Interviewer: The target is immunity protein 50 of a polymorphic toxin system, from Actinomycetes.

Target sequence: MRYVDLDATIGEITGVISPTGYLNRLPSFVEHLPDGARAFATDAEHYDFYGKRCVKDLTLEVVRFGEPNSGEIELRFRHNCWKHEEDLHIRYMGVSGFDVDAPGGPDWRNLADVILDEVLPNETGCTHEIAFRPGTLTVTCRDLTATWVEADCPEKPRPS

Starting minibinder: LNKYEEELIDILWKYRKKVKDQKAKHLFYLQKLAVKYADDPYKMVEELYNYYIKEELKDLSEEDKKLLEEFKKEFLEHKEWVKSQ

Predicted complex (target, then binder):
């Protein structure tokens, strides 16, 4: 993360997740974000930890690769029923980079809950960095489209 | 989780489903995390409730206020029941 602070200190409290540095910088580069990434990063609920459409605490469920050379990847995130009411689907287009930095190598299936994310512009589009409890997933792409999709929960969610 | 902690989760979920205020829903989510991870779940659940009532839940509807009062009563009864075992 360049501006999102995953280990902030507020008074005597350490290990705080803070999007404040990113939100303070966002106005300075928002015009350089591609359209879908801009809509996602500027959504008022994106960094609202009380919000139903905040990425924090989602679980990565599906990674889908498009046809060879299509440059498309889709990530599907399952919500936890207690905080969210919708799953999150992110479709990346014009993908030029996909990097998984987690224990046990590039096996994305061992990623836990999302901690937070950061969208930054670059010369050809954007990067989307997603921090999970054990590691990080980074996508470099031309643009992305994030869609929240209603998803039912079991009558009694498991405690985990 | 032991039997008593599972019962506590059931109480949290019951009230989470009933409240409308988003911060109140989040309180129950944090309390659920406390049951899973805290050294003393019952103490942490109570401390979170007291903090949120005082600092975060200031503009609740009358319906949600009543639900949180009912939750507090049911939680304390459960806590006392667990202590007596």
């Amino acid at each position: 993360m360049r501006y999102v602070d995953l280990d902030a200190t507020i008074g005597e409290i350490t290990g705080v997740i803070s999007p404040t540095g990113y939100l303070n910088r966002l106005p300075s580069f928002v015009e350089h974000l591609p359209d879908g990434a801009r809509a996602f990063a500027t959504d008022a609920e994106h960094y609202d930890f009380y919000g139903k459409r905040c990425v924090k605490d989602l679980t990565l469920e599906v990674v889908r690769f498009g046809e060879p050379n299509s440059g498309e990847i889709e990530l599907r995130f399952r919500h936890n029923c207690w905080k969210h009411e919708e799953d999150l689907h992110i479709r990346y287009m014009g993908v030029s980079g996909f990097d998984v930095d987690a224990p046990g190598g590039p096996d994305w299936r061992n990623l836990a809950d999302v901690i937070l994310d950061e969208v930054l512009p670059n010369e050809t589009g954007c990067t989307h960095e997603i921090a999970f409890r054990p590691g990080t997933l980074t996508v470099t792409c031309r643009d992305l489209t994030a869609t929240w999709v209603e998803a039912d929960c079991p009558e009694k969610p498991r405690p985990s | 989780l032991n039997k008593y902690e599972e019962e506590l989760i059931d109480i949290l979920w019951k009230y989470r489903k009933k409240v409308k205020d988003q911060k109140a829903k989040h309180l129950f989510y944090l309390q659920k995390l406390a049951v899973k991870y805290a050294d003393d779940p019952y103490k942490m659940v109570e401390e979170l409730y007291n903090y949120y009532i005082k600092e975060e839940l200031k503009d609740l509807s009358e319906e949600d206020k009543k639900l949180l009062e009912e939750f507090k009563k049911e939680f304390l009864e459960h806590k006392e029941w667990v202590k007596s075992q």

Designer: Every structure and binding outcome here is computed, not measured.

Interviewer: The first mutant puts Arg16Val in the binder's first helix and Tyr29Arg in its second. The starting design has no reliable pose, so neither old residue has known partners. Would the mutant be predicted to hold the target more firmly?

Designer: No, less firmly. It has no reliable pose either, so contacts cannot explain the decline. The starting design remains the template.

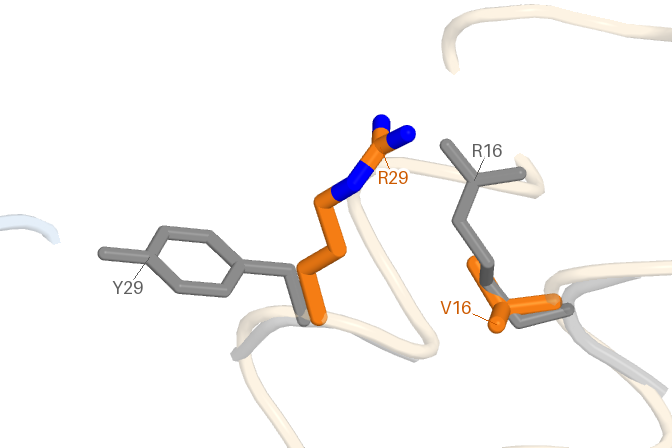
Arg16Val and Tyr29Arg, with the old binder overlaid on the new pose, show old side chains in gray and new in orange; target residues, blue in these close-ups, are too distant to draw. The close-ups each come from a single predicted structure, whose polar contacts are dashed; only those that persist from model to model count as bonds in the text.

Interviewer: Lys23Ala and Lys25Met replace second-helix lysines, again without known partners. What do they do to predicted affinity?

Designer: They lower it. The placement stays uncertain and offers no structural explanation, so both lysines stay.

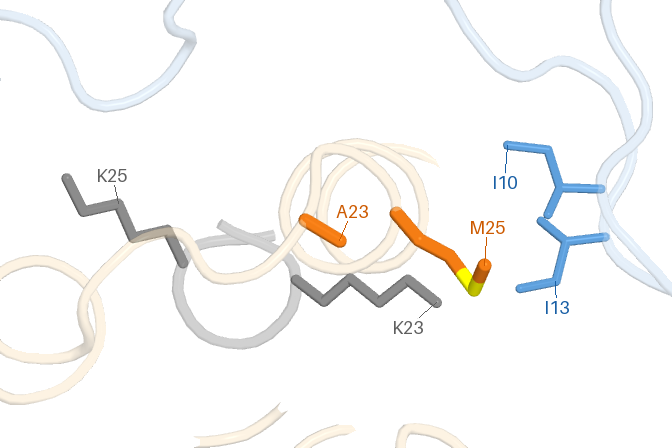
Lys23Ala and Lys25Met appear near target Ile10 and Ile13, with the old binder overlaid on the new pose.

Interviewer: Next come Leu12Met in the first helix and Gln22Arg and Lys32Ala in the second, all at positions with no established contacts. Would they be expected to mature affinity?

Designer: Yes, greatly, and a well-defined pose appears. Met12 packs against target Trp82, and Ala32 against target Trp82 and Pro159. Arg22 forms a salt bridge with target Asp48 and leans on target Tyr50. Trading a long, charged lysine for alanine may let the helix approach those rings, though no substitution can take sole credit. This becomes the template.

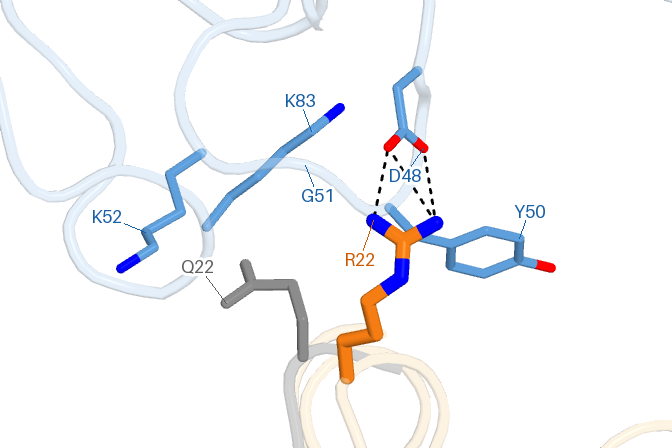
Gln22Arg is shown with target Asp48, Tyr50, Gly51, Lys52 and Lys83.

Interviewer: Binder Lys36, in the second helix, hydrogen-bonds to the backbone of target Pro159. Is Lys36Leu predicted to bind worse?

Designer: No, better. Leu36 packs against that proline, whose nonpolar ring probably suits a hydrophobic neighbor. Binder Arg22 gains backbone hydrogen bonds to target Tyr50 and Lys83, and binder Tyr29 to target Ser160. Meanwhile, Arg22 loses its salt bridge, and binder Ile9 and Asp10 leave target Arg158, so the benefit may not be purely local. Leu36 joins the template.

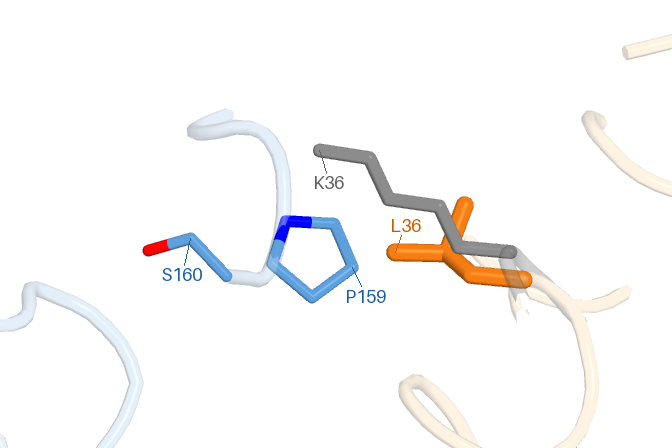
Lys36Leu is shown beside target Pro159 and Ser160.

Interviewer: Binder His26, on the same helix, rests against target Tyr50. Relative to the template, is His26Lys a tighter or looser binder in the predictions?

Designer: Much looser, with no dependable pose. A flexible, charged chain is probably a poor replacement for a compact ring against tyrosine. His26 stays.

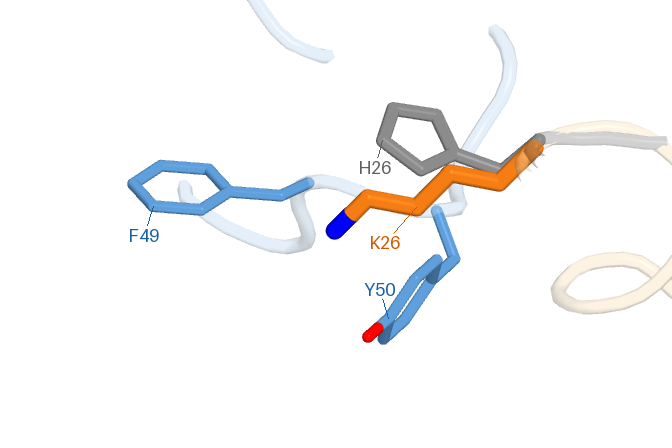
His26Lys is overlaid on the earlier pose beside target Phe49 and Tyr50.

Interviewer: Now Met12Leu, Arg16Asn and Ala32Arg. All the old residues touch target Trp82; Arg16 also hydrogen-bonds to its backbone, and Ala32 meets target Pro159. Would this mutant have a firmer predicted grip?

Designer: No, a far weaker one. Leu12 and Asn16 keep their predecessors' contacts. Arg32 still touches Trp82 but trades Pro159 for a backbone hydrogen bond to target Ser160. The binder shifts, and its Ile9 also loses Pro159. Arginine's bulk may be responsible, but it isn't tested alone. The template stands.

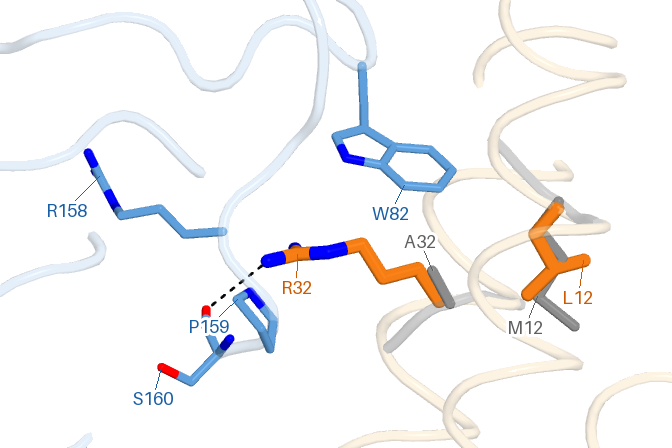
Ala32Arg and Met12Leu appear with target Trp82, Arg158, Pro159 and Ser160, with the old binder overlaid on the new pose.

Interviewer: Binder Arg22 bonds to the backbone of target Tyr50 and Lys83 and packs against target Tyr50 and Lys52, while binder Ala32 sits against the tryptophan and proline. What do Arg22Trp and Ala32Lys do to computed affinity?

Designer: They lower it sharply, leaving no credible pose. Tryptophan cannot reproduce arginine's fan of hydrogen-bond donors, and lysine may crowd the rings. Either could matter, and neither is kept.

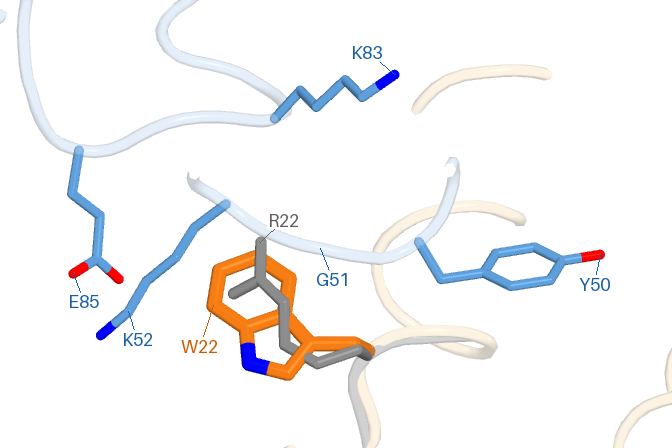
Arg22Trp is overlaid on the earlier pose among target Tyr50, Gly51, Lys52, Lys83 and Glu85.

Interviewer: Arg16Glu and Ala32Asn change residues that both touch target Trp82, with Arg16 bonding to its backbone. Would that count as affinity maturation in the models?

Designer: No, predicted affinity erodes badly and the pose becomes uncertain. Glutamate cannot donate a hydrogen bond to a backbone carbonyl, and asparagine brings a polar group to a nonpolar contact. Both are plausible causes. The template is unchanged.

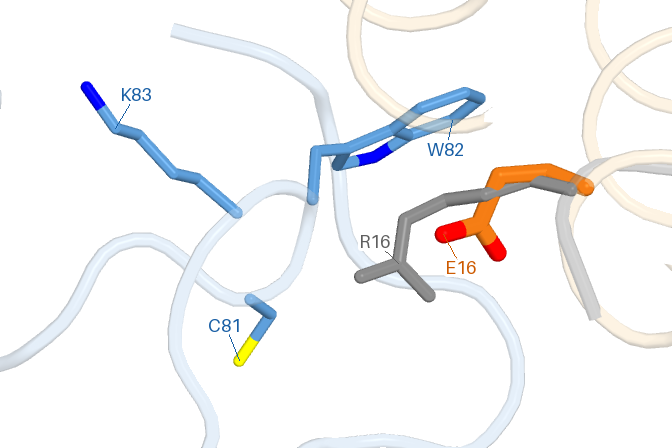
Arg16Glu is overlaid on the earlier pose near target Cys81, Trp82 and Lys83.

Interviewer: Arg16Tyr replaces that same partner of target Trp82. It comes with Leu48Trp in the binder's third helix, where the leucine makes no consistent target contact. Is this mutant expected to bind worse?

Designer: No, better. Tyr16 keeps the packing and backbone hydrogen bond with Trp82 and adds a bond to the backbone of target Lys83. An aromatic ring tipped with a hydroxyl seems suited to both jobs. Binder Trp48 has no lasting target contact, but could contribute indirectly. Both enter the template.

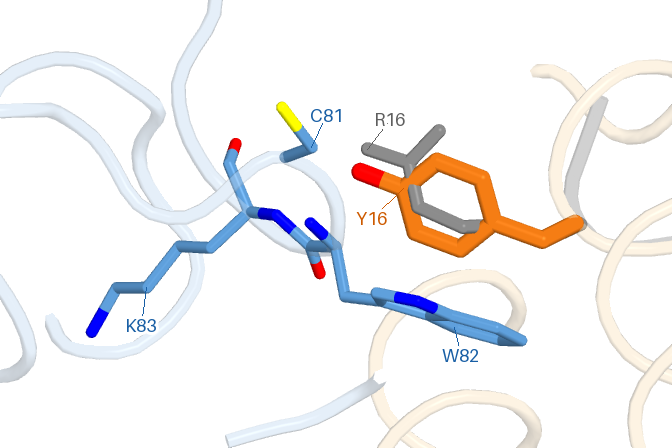
Arg16Tyr is shown with target Cys81, Trp82 and Lys83.

Interviewer: His26Tyr changes the binder ring lying against target Tyr50. Is the predicted binding tighter or looser?

Designer: Looser. Tyr26 still packs there, but contacts rearrange elsewhere. Binder Tyr29 gains packing with target Asp57 and Pro159, and binder Tyr37 bonds to target Ser160. However, binder Tyr29 and Leu33 lose their Ser160 contacts, and binder Ile9 loses Pro159. The larger ring may nudge the helix. Histidine stays, having outperformed both tyrosine and lysine.

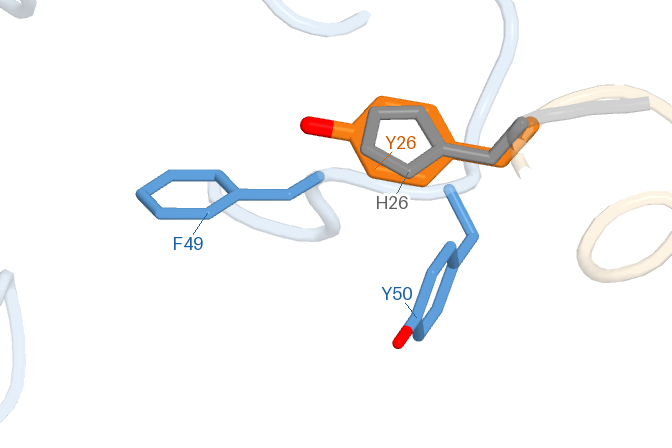
His26Tyr is shown beside target Phe49 and Tyr50.

Interviewer: Now Arg22Trp is paired with Tyr29Leu. Arg22 bonds to the backbone of target Tyr50 and Lys83. Tyr29 packs against target Trp82 and hydrogen-bonds to target Asn80 and the Ser160 backbone. Would the modelled hold be firmer?

Designer: No, far weaker, with no trustworthy pose. Leucine lacks tyrosine's hydroxyl, and tryptophan is unlikely to preserve arginine's bonds. Losing these links between target loops may explain it, though the effects cannot be separated. Neither carries forward.

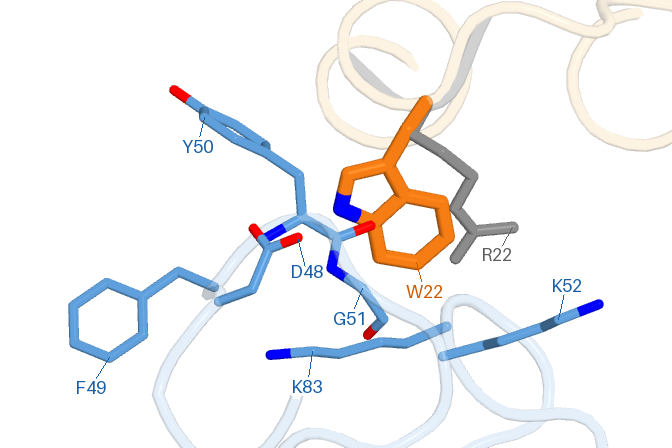
Arg22Trp is overlaid on the earlier pose with target Asp48, Phe49, Tyr50, Gly51, Lys52 and Lys83.

Interviewer: Binder Asp10, in the first helix, packs against target Lys156 and forms a salt bridge with it. What does Asp10Asn do to predicted affinity?

Designer: It lowers it steeply. Asn10 finds no stable partner and the binder shifts. Its Ile9 loses target Pro159, its Trp13 loses target Cys81, and its Tyr16 loses the bond to target Lys83. Asparagine is about aspartate's size, so the negative charge probably anchors this helix. Asp10 stays.

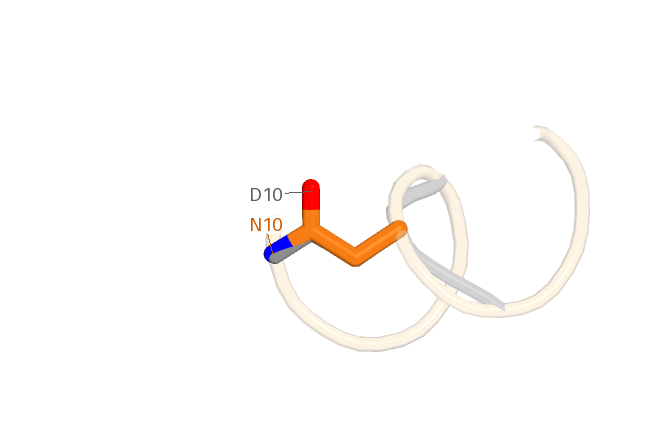
Asp10Asn is shown with the old binder overlaid on the new pose and no target residue close enough to draw.

Interviewer: Take Leu33Val with Glu56Asp. Second-helix Leu33 packs against target Pro159 and Ser160, while third-helix Glu56 only grazes target Tyr50. Is this predicted to mature affinity?

Designer: No, it erodes it severely, and no clear pose remains. Valine may be too short to reach the target's tail, and both replacements favor helices less than the originals. Neither is isolated, and the template keeps its residues.

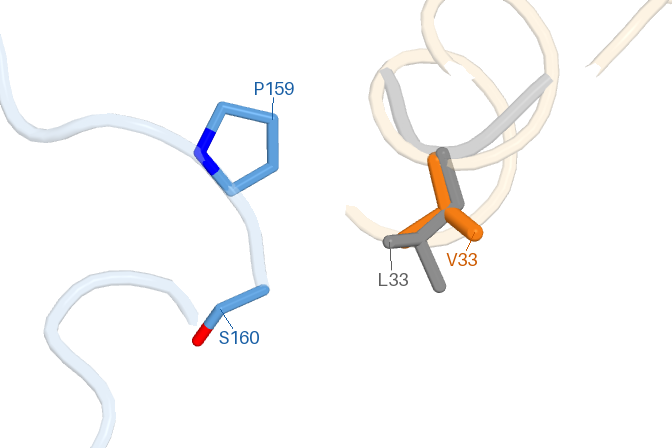
Leu33Val is overlaid on the earlier pose beside target Pro159 and Ser160.

Interviewer: Lys23Met and Tyr52Trp both involve target Tyr50. Binder Lys23 lies against it, and binder Tyr52, in the third helix, just brushes it. Is the mutant expected to bind worse?

Designer: Yes, much worse, without a convincing pose. The contacts don't readily explain this, since methionine could pack like lysine's stem. The lost charge or the bulkier tryptophan might matter. Both are dropped.

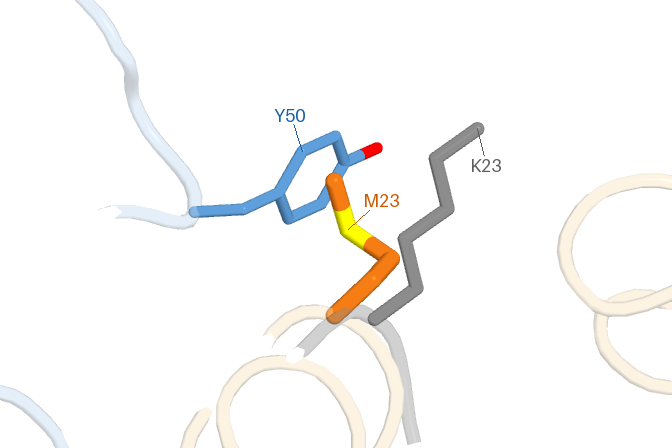
Lys23Met is overlaid on the earlier pose next to target Tyr50.

Interviewer: Consider Tyr29Ser, Ala32Val and Tyr52Phe. Tyr29 links target Asn80, Trp82 and Ser160, Ala32 meets target Trp82 and Pro159, and Tyr52 skims target Tyr50. Is predicted binding tighter or looser than the template's?

Designer: Far looser, and the placement is unresolved. Serine keeps a hydroxyl but lacks tyrosine's reach and ring, while branched valine may crowd alanine's niche. The blame cannot be divided, and the template stays.

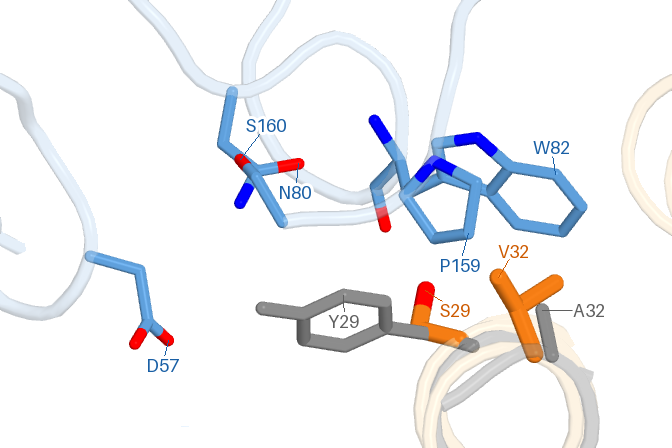
Tyr29Ser and Ala32Val are overlaid on the earlier pose with target Asp57, Asn80, Trp82, Pro159 and Ser160.

Interviewer: Then Glu6Lys, Asp10Phe and Leu33His. First-helix Glu6 has no regular partner, Asp10 pairs with target Lys156, and Leu33 packs against target Pro159 and Ser160. Would the computed grip be firmer?

Designer: No, much weaker, with no reliable pose. Losing Asp10's charge may be enough, judging from Asp10Asn. Lys6 could also be repelled by the target's basic tail, and histidine is more polar than leucine. None is kept.

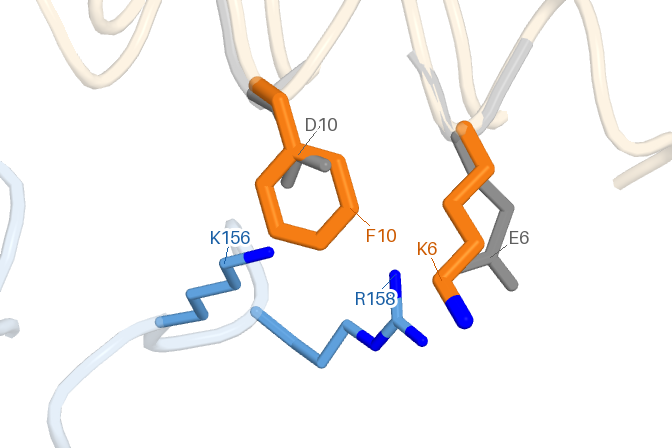
Asp10Phe and Glu6Lys are overlaid on the earlier pose near target Lys156 and Arg158.

Interviewer: Which design comes out best overall?

Designer: The template carrying Leu12Met, Arg16Tyr, Gln22Arg, Lys32Ala, Lys36Leu and Leu48Trp. It is predicted to bind far better than the starting design, with a well-defined interface.

Final sequence: LNKYEEELIDIMWKYYKKVKDRKAKHLFYLQALAVLYADDPYKMVEEWYNYYIKEELKDLSEEDKKLLEEFKKEFLEHKEWVKSQ

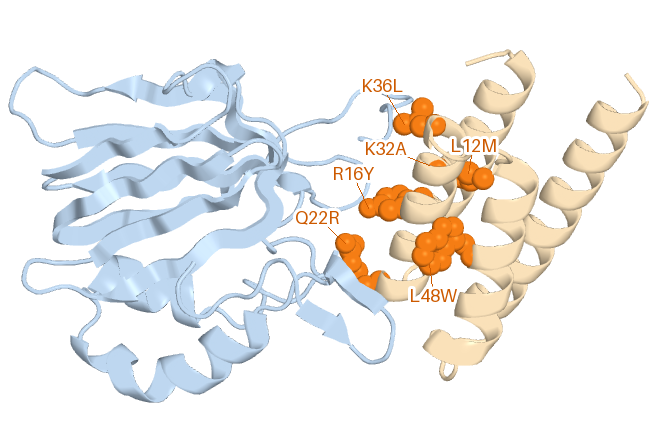
The final complex shows the target in pale blue and the binder in pale orange, with side chains that differ from the start as orange spheres.

Interviewer: What does this target want from a binder?

Designer: The predictions favor nonpolar packing around target Trp82 and Pro159, supplied by binder Ile9, Met12, Trp13, a small Ala32, and leucines at 33 and 36. Trp13 also bonds to the backbone of target Glu155. Binder tyrosines at 16 and 29 combine packing against Trp82 with hydrogen bonds to the target's loops.

They also favor a negative charge at binder position 10, facing target Lys156. Around target Tyr50, they favor binder Arg22 for backbone hydrogen bonds, with Lys23 and a compact His26 for packing.

The clearest things to avoid are neutralizing binder Asp10, replacing His26 with lysine or tyrosine, and putting lysine back at 36. The predictions also disfavor enlarging binder Ala32 or replacing Arg22, Tyr29 or Leu33, though that evidence comes only from combined substitutions.